Student: The target is the ascorbate-specific PTS system EIIA component from Bacillota: MSNIFTEETIQITDKQLGWKEAIRTCAQPLLNNGSITDRYVESMIEVAEEMGPFFDFGKNVAVPHSRPENGVNKKGVSILKVENQVDLLDLKDHPISIFIVLAAEDNSSHLNILSSLSEILIDDEKVDALKSARTKEEILNIFNN

The starting minibinder is: NLEDAIHDSIYATLALIVKKGAKGDLKGMVKVVTSDDSRDKKRKLYLAVAKKAKDPEIRRFLEELAALLQ

A model of the two together, with the target as the first chain:
């Protein structure tokens, strides 16, 4: 896997965000570096509104994504840790502390990123470390180790 | 389209596996679900894992995913 986890795409905020605002904030670094388009950002929100909270991975982690044809120029991952939990779709049974936006050019690249993320997220100790992290460097080290 | 439906089902299956935790065979299921095998080999593996799955929701998701790969 090429190294798609960088400090440039990691954010930590103590702002109280709505769930749409959290997705937009999480995606902003990928928008800024040209990896995705505004269309892609809005399509992730539209998919959630239409299909429900399907990208809630449990353990307070959400992994928003949309189809590559909705506006992915190059693969990327961005991460937003919120100090103030966000209820996905305003649903109290879907509290989120960590948003991870996925962008991939095609289904094969998407699956590779998903595999890497799932292997990390299935590990409760790593998820607990993500929730306890205070710096971008701490978060980066969890994904790169 | 079918390719998109397969990806959506993979995503939902992975989310469910992550949510249930890393107990027992769940790490192995992540590798099966995300493998880079042919559709036919994947379909057979999903069905084999589904037959042994103790969690009925994981079994149902794997069966639905396998049905998409026919």
């Amino acid at each position: 896997m090429s190294n798609i986890f960088t400090e440039e795409t990691i954010q930590i905020t103590d702002k109280q965000l709505g769930w749409k605002e959290a997705i937009r904030t999480c995606a902003q670094p990928l928008l800024n570096n040209g990896s995705i388009t505004d269309r892609y950002v809005e399509s992730m929100i539209e998919v959630a509104e239409e299909m429900g909270p399907f990208f809630d991975f449990g353990k307070n982690v959400a992994v928003p994504h949309s189809r590559p044809e909705n506006g992915v120029n190059k693969k990327g991952v961005s991460i937003l840790k919120v100090e103030n939990q966000v209820d996905l779709l305003d649903l109290k049974d879907h509290p989120i502390s960590i948003f991870i936006v996925l962008a991939a050019e095609d289904n094969s690249s998407h699956l590779n990123i998903l595999s890497s993320l799932s292997e990390i997220l299935i590990d409760d100790e790593k998820v607990d470390a993500l929730k306890s992290a205070r710096t971008k460097e701490e978060i980066l080290n969890i994904f790169n180790n | 389209n079918l390719e998109d439906a397969i990806h959506d089902s993979i995503y939902a299956t992975l989310a469910l596996i992550v949510k249930k935790g890393a107990k027992g065979d769940l790490k192995g299921m992540v590798k099966v679900v995300t493998s880079d095998d042919s559709r036919d080999k994947k379909r057979k593996l999903y069905l084999a894992v589904a037959k042994k799955a103790k969690d009925p929701e994981i079994r149902r998701f794997l069966e639905e995913l396998a049905a998409l790969l026919q």

Tutor: Every structure and outcome here is a computed prediction, untested by experiment.

Student: What happens with E to K at position 3?

Tutor: E3, in the binder's first helix, hydrogen bonds to target N107. The variant ranks about level, so the starting sequence remains the working design. K3 only grazes N107, suggesting that the hydrogen bond matters little.

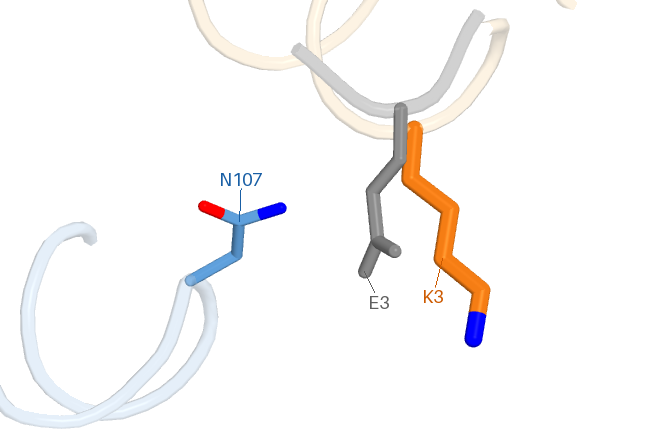
E to K at position 3 beside target N107, with the old side chain gray, the new one orange and target residues blue. Throughout, dashed lines are the polar contacts of just the one model drawn; some don't hold up in repeat predictions, and the text doesn't count them.

Student: And I to M at position 17?

Tutor: I17, also in the first helix, just brushes target I122. The variant ranks far higher and becomes the working design. M17 is equally peripheral, so its own contacts don't explain the gain. Elsewhere some contacts go and others form, including binder L26 against target S118, so flexible methionine may let the helices settle differently.

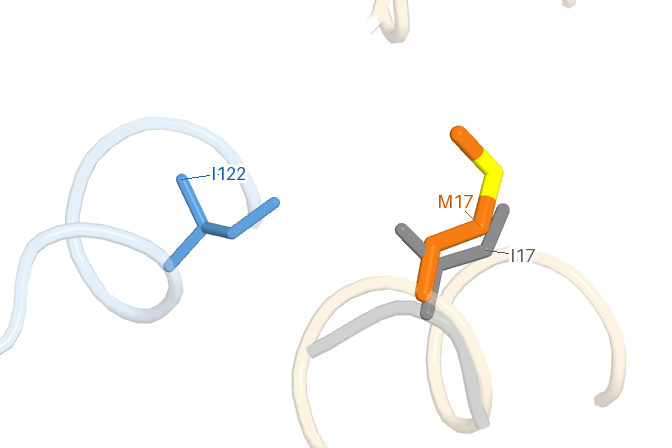
I to M at position 17, with target I122.

Student: What about K to N at position 19?

Tutor: K19 lies against target loop residues F57 and G58. The substitution is predicted to strengthen binding and joins the working design. N19 hardly reaches either, while binder V30 now meets target E119. Perhaps a shorter side chain suits this edge, though the contacts give no clear reason.

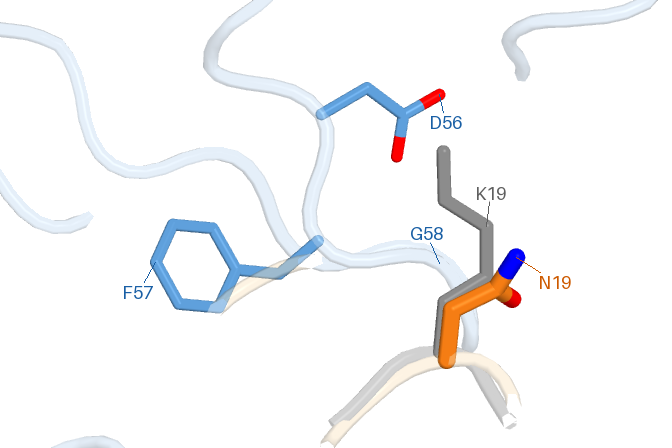
K to N at position 19, with target D56, F57 and G58.

Student: Suppose we combine I to K at position 10 with N to H at position 19?

Tutor: I10 packs against target L111, and N19 skims F57 and G58. The pair ranks far lower and is dropped, with no reliable pose emerging. A charge against leucine is a plausible cause, but the substitutions can't be separated.

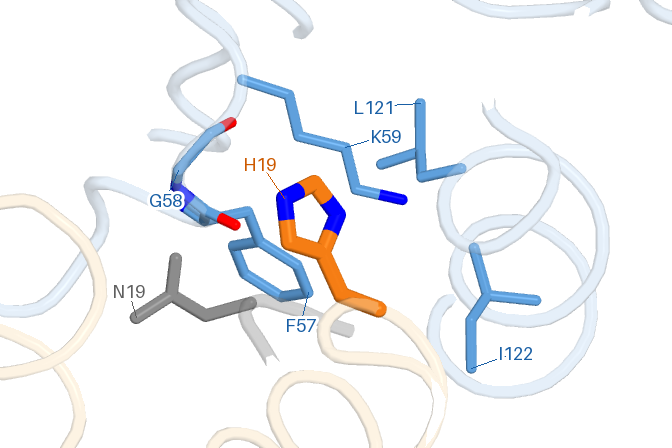
N to H at position 19, overlaid on the earlier pose, with target F57, G58, K59, L121 and I122.

Student: How does D to N at position 4 fare?

Tutor: D4 forms a salt bridge with target R67, near the like-charged E69. The substitution is predicted to destabilize the complex greatly and is discarded. N4 loses the bridge but still touches R67 and hydrogen bonds to target N107. These contacts alone don't account for so large a drop.

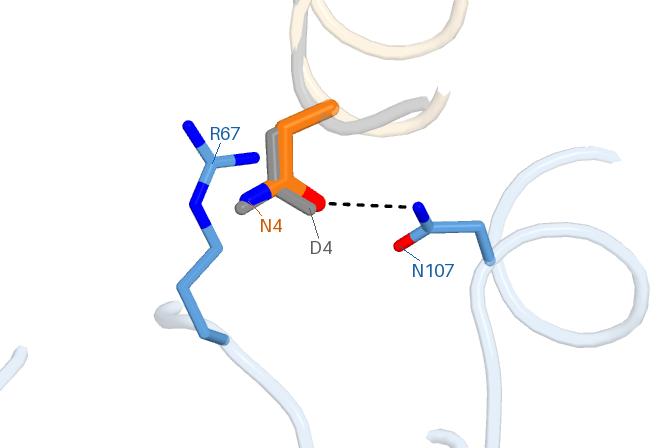
D to N at position 4, with target R67 and N107.

Student: And L to E at position 14?

Tutor: L14, midway along the first helix, rests on target L114. The change is predicted to be very damaging, so leucine stays. No credible pose is found, probably because a carboxylate gives up water there without finding a compensating partner.

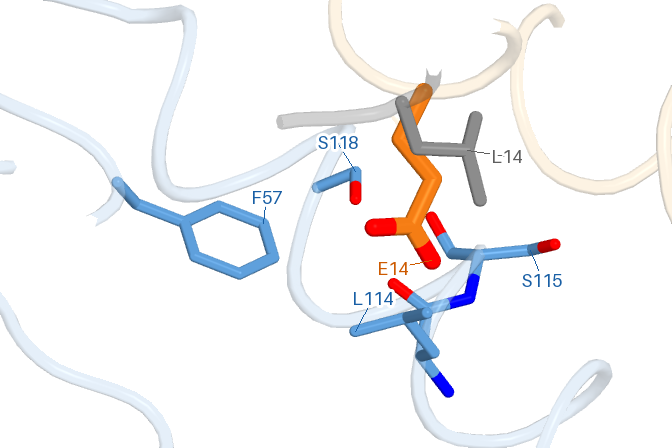
L to E at position 14, overlaid on the earlier pose, with target F57, L114, S115 and S118.

Student: What about L to F at position 26 with T to H at position 34?

Tutor: Both sit in the second helix, L26 against target S118, E119 and I122, and T34 against N112. The pair ranks lower and is set aside. F26 adds target S115 and H34 hydrogen bonds to S108, but binder V18 and K23 lose target I122. Either ring might disturb the fit.

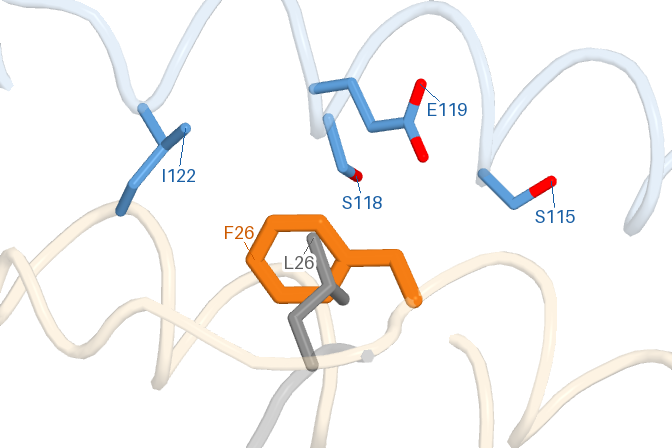
L to F at position 26, with the old binder overlaid on the new pose and target S115, S118, E119 and I122.

Student: What does V to W at position 18 do?

Tutor: V18 nestles among target F57, S118, L121 and I122. Predicted binding weakens sharply, so valine stays. W18 keeps those neighbors and adds target K59 and V61, but its bulk probably exceeds what this mostly hydrophobic hollow comfortably holds.

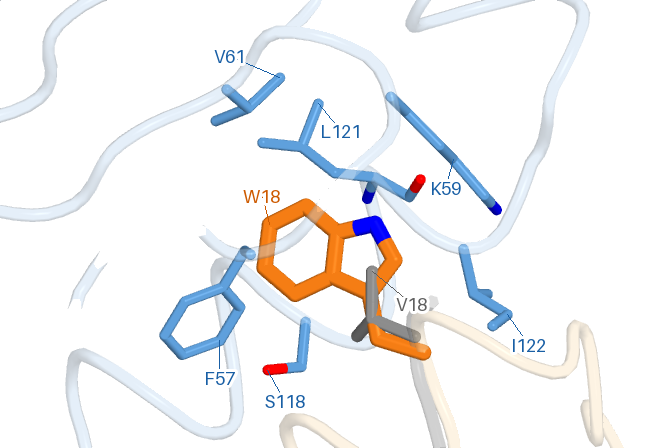
V to W at position 18, with target F57, K59, V61, S118, L121 and I122.

Student: And E to D at position 3 with L to A at position 26?

Tutor: E3 now only grazes target N107, while L26 covers S118, E119 and I122. This variant ranks far lower and is dropped. D3 remains marginal, and A26 scarcely reaches I122. Lost packing at 26 is the likelier cause, though it isn't isolated.

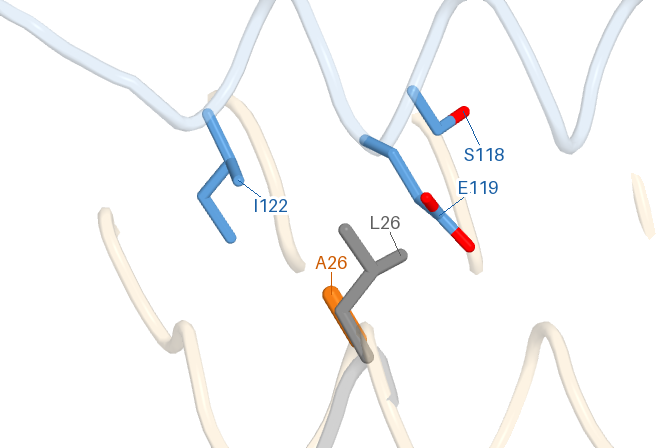
L to A at position 26, with target S118, E119 and I122.

Student: How about V to M at position 18?

Tutor: Valine occupies the hollow between target F57, S118, L121 and I122. Methionine is predicted to destabilize the complex severely and isn't kept. It touches the same residues, while binder L26 loses target E119. Together with tryptophan, this suggests that the site needs a compact side chain as well as a hydrophobic one.

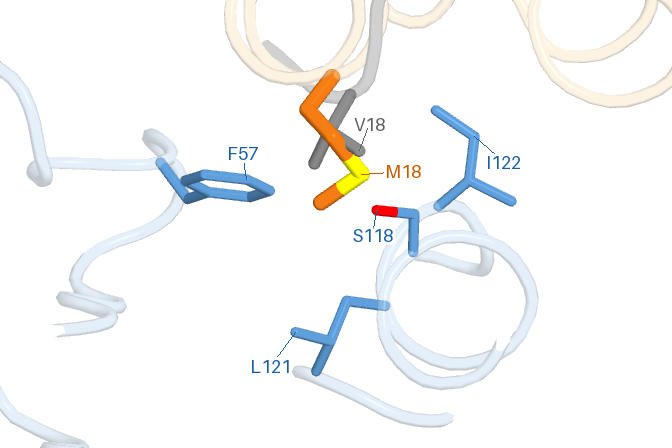
V to M at position 18, with target F57, S118, L121 and I122.

Student: And D to E at position 8?

Tutor: D8, in the first helix, has a salt bridge to target R67. The substitution is predicted to be tolerated without gain, leaving the working design unchanged. E8 makes no lasting target contact, so this bridge seems dispensable.

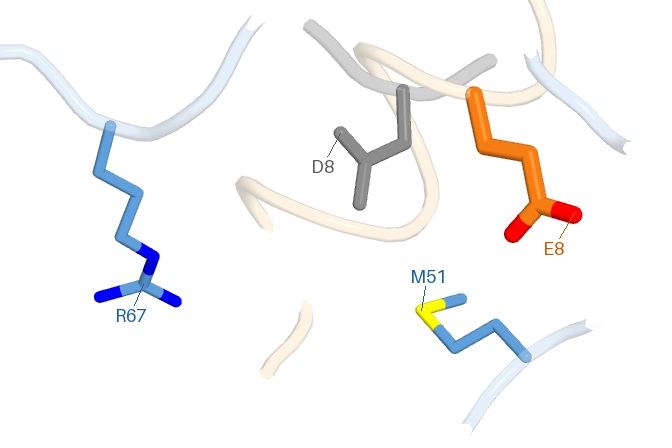
D to E at position 8, with target M51 and R67.

Student: What follows from V to Y at position 30?

Tutor: V30, in the second helix, sits against target S115 and E119. Tyrosine ranks far lower and is discarded. It yields no dependable pose, probably because the ring can't fit between closely packed helices.

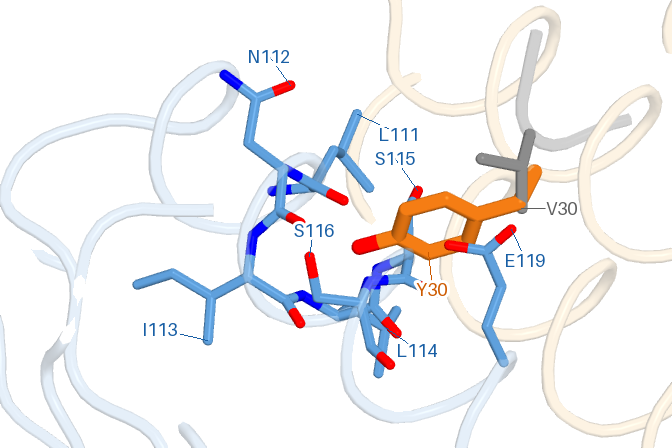
V to Y at position 30, overlaid on the earlier pose, with target L111 through S116 and E119.

Student: And L to K at position 26?

Tutor: L26 lies across target S118, E119 and I122. Lysine is predicted to be very damaging and is dropped, with no trustworthy pose. Although it could in principle pair with E119, leucine's branched, nonpolar shape seems to suit this surface better.

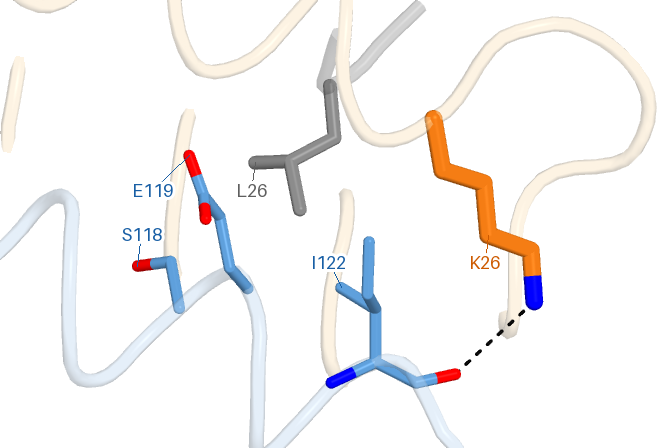
L to K at position 26, with target S118, E119 and I122.

Student: What about K to F at position 23?

Tutor: K23, at the start of the second helix, leans on target I122. The ranking hardly moves, so lysine stays. F23 makes the same contact, suggesting that lysine's carbon chain already supplies enough packing.

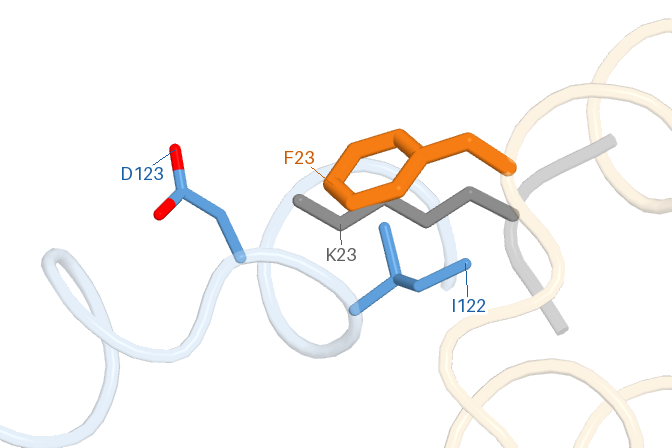
K to F at position 23, with target I122 and D123.

Student: Suppose we pair D to Y at position 4 with V to K at position 18?

Tutor: D4 bridges to target R67, and V18 sits among F57, S118, L121 and I122. The pair is predicted to weaken binding drastically and is discarded. No reliable pose appears. A long, charged residue at 18 fits the earlier losses there, but tyrosine may contribute too.

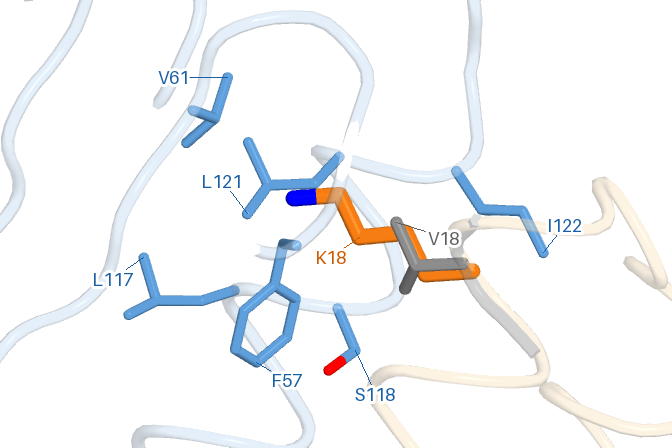
V to K at position 18, overlaid on the earlier pose, with target F57, V61, L117, S118, L121 and I122.

Student: And D to W at position 4?

Tutor: D4 has its salt bridge to target R67, with E69 nearby. Tryptophan is predicted to be tolerated, ranking about level, so aspartate stays. W4 packs against target R67 and P68, and binder E3's backbone hydrogen bonds to N107. These contacts may replace the bridge, so negative charge appears optional here.

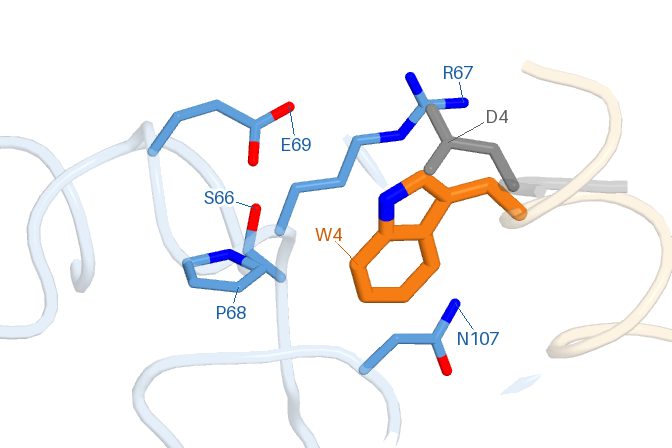
D to W at position 4, with target S66, R67, P68, E69 and N107.

Student: How does E to Q at position 3 fare?

Tutor: E3 only brushes target N107. Predicted binding is essentially unchanged, and so is the working design. Q3 is just as remote and, as with lysine, charge seems to matter little.

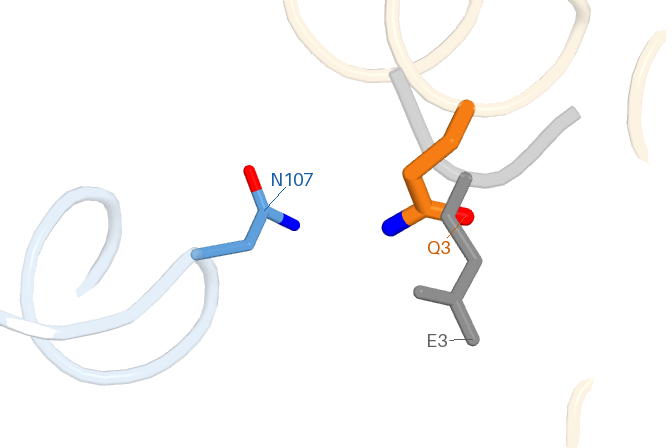
E to Q at position 3, with target N107.

Student: What about Y to F at position 11 with T to R at position 34?

Tutor: Y11, in the first helix, packs against target F54, F55, F57, H65 and L114 and hydrogen bonds to V63's backbone. T34 touches target N112. The pair is predicted to be advantageous and enters the working design. F11 loses the hydrogen bond and F54 but packs against V63, while R34 hydrogen bonds to target S116 and forms a salt bridge with E119. A nonpolar ring may suit the pocket, and arginine's reach may help, but neither can be credited alone.

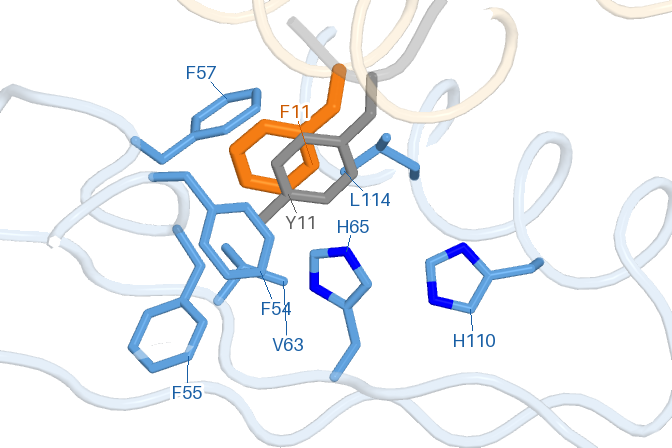
Y to F at position 11, with target F54, F55, F57, V63, H65, H110 and L114.

Student: Which design ranks highest overall?

Tutor: This one, carrying F11, M17, N19 and R34, ranks far above the start and has a confidently predicted interface: NLEDAIHDSIFATLALMVNKGAKGDLKGMVKVVRSDDSRDKKRKLYLAVAKKAKDPEIRRFLEELAALLQ

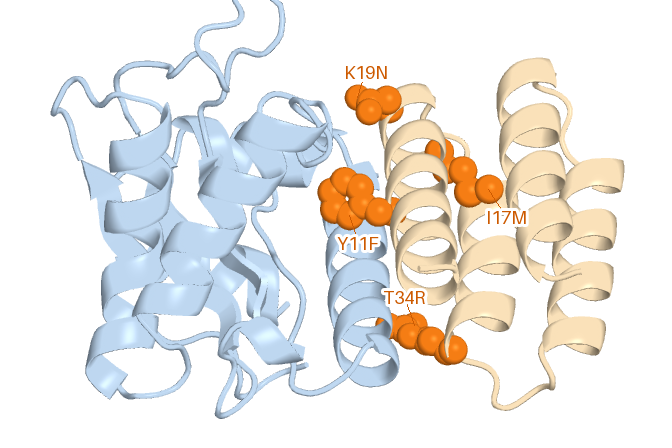
The final complex, with the target pale blue, the binder pale orange and side chains differing from the start as orange spheres.

Student: So what does this target want from a binder?

Tutor: The predictions favor a closely fitted hydrophobic core. On the binder's first helix, that means an aromatic ring at 11 against target F55, F57, V63 and H65, nonpolar residues at 10 and 14 against L111 and L114, and compact valine at 18 beside F57, L121 and I122. On the second, they favor leucine at 26 and valine at 30 along the target helix from S115 to I122.

Around that core, they favor methionine at 17, asparagine at 19, which finally hydrogen bonds to target F57's backbone, and arginine at 34 near E119, supported only alongside F11. Position 4 accepts aspartate or tryptophan by target R67, but not asparagine. Positions 3, 8 and 23 look forgiving. The predictions argue against charges in the core, larger side chains at 18 or 30, and probably a smaller one at 26.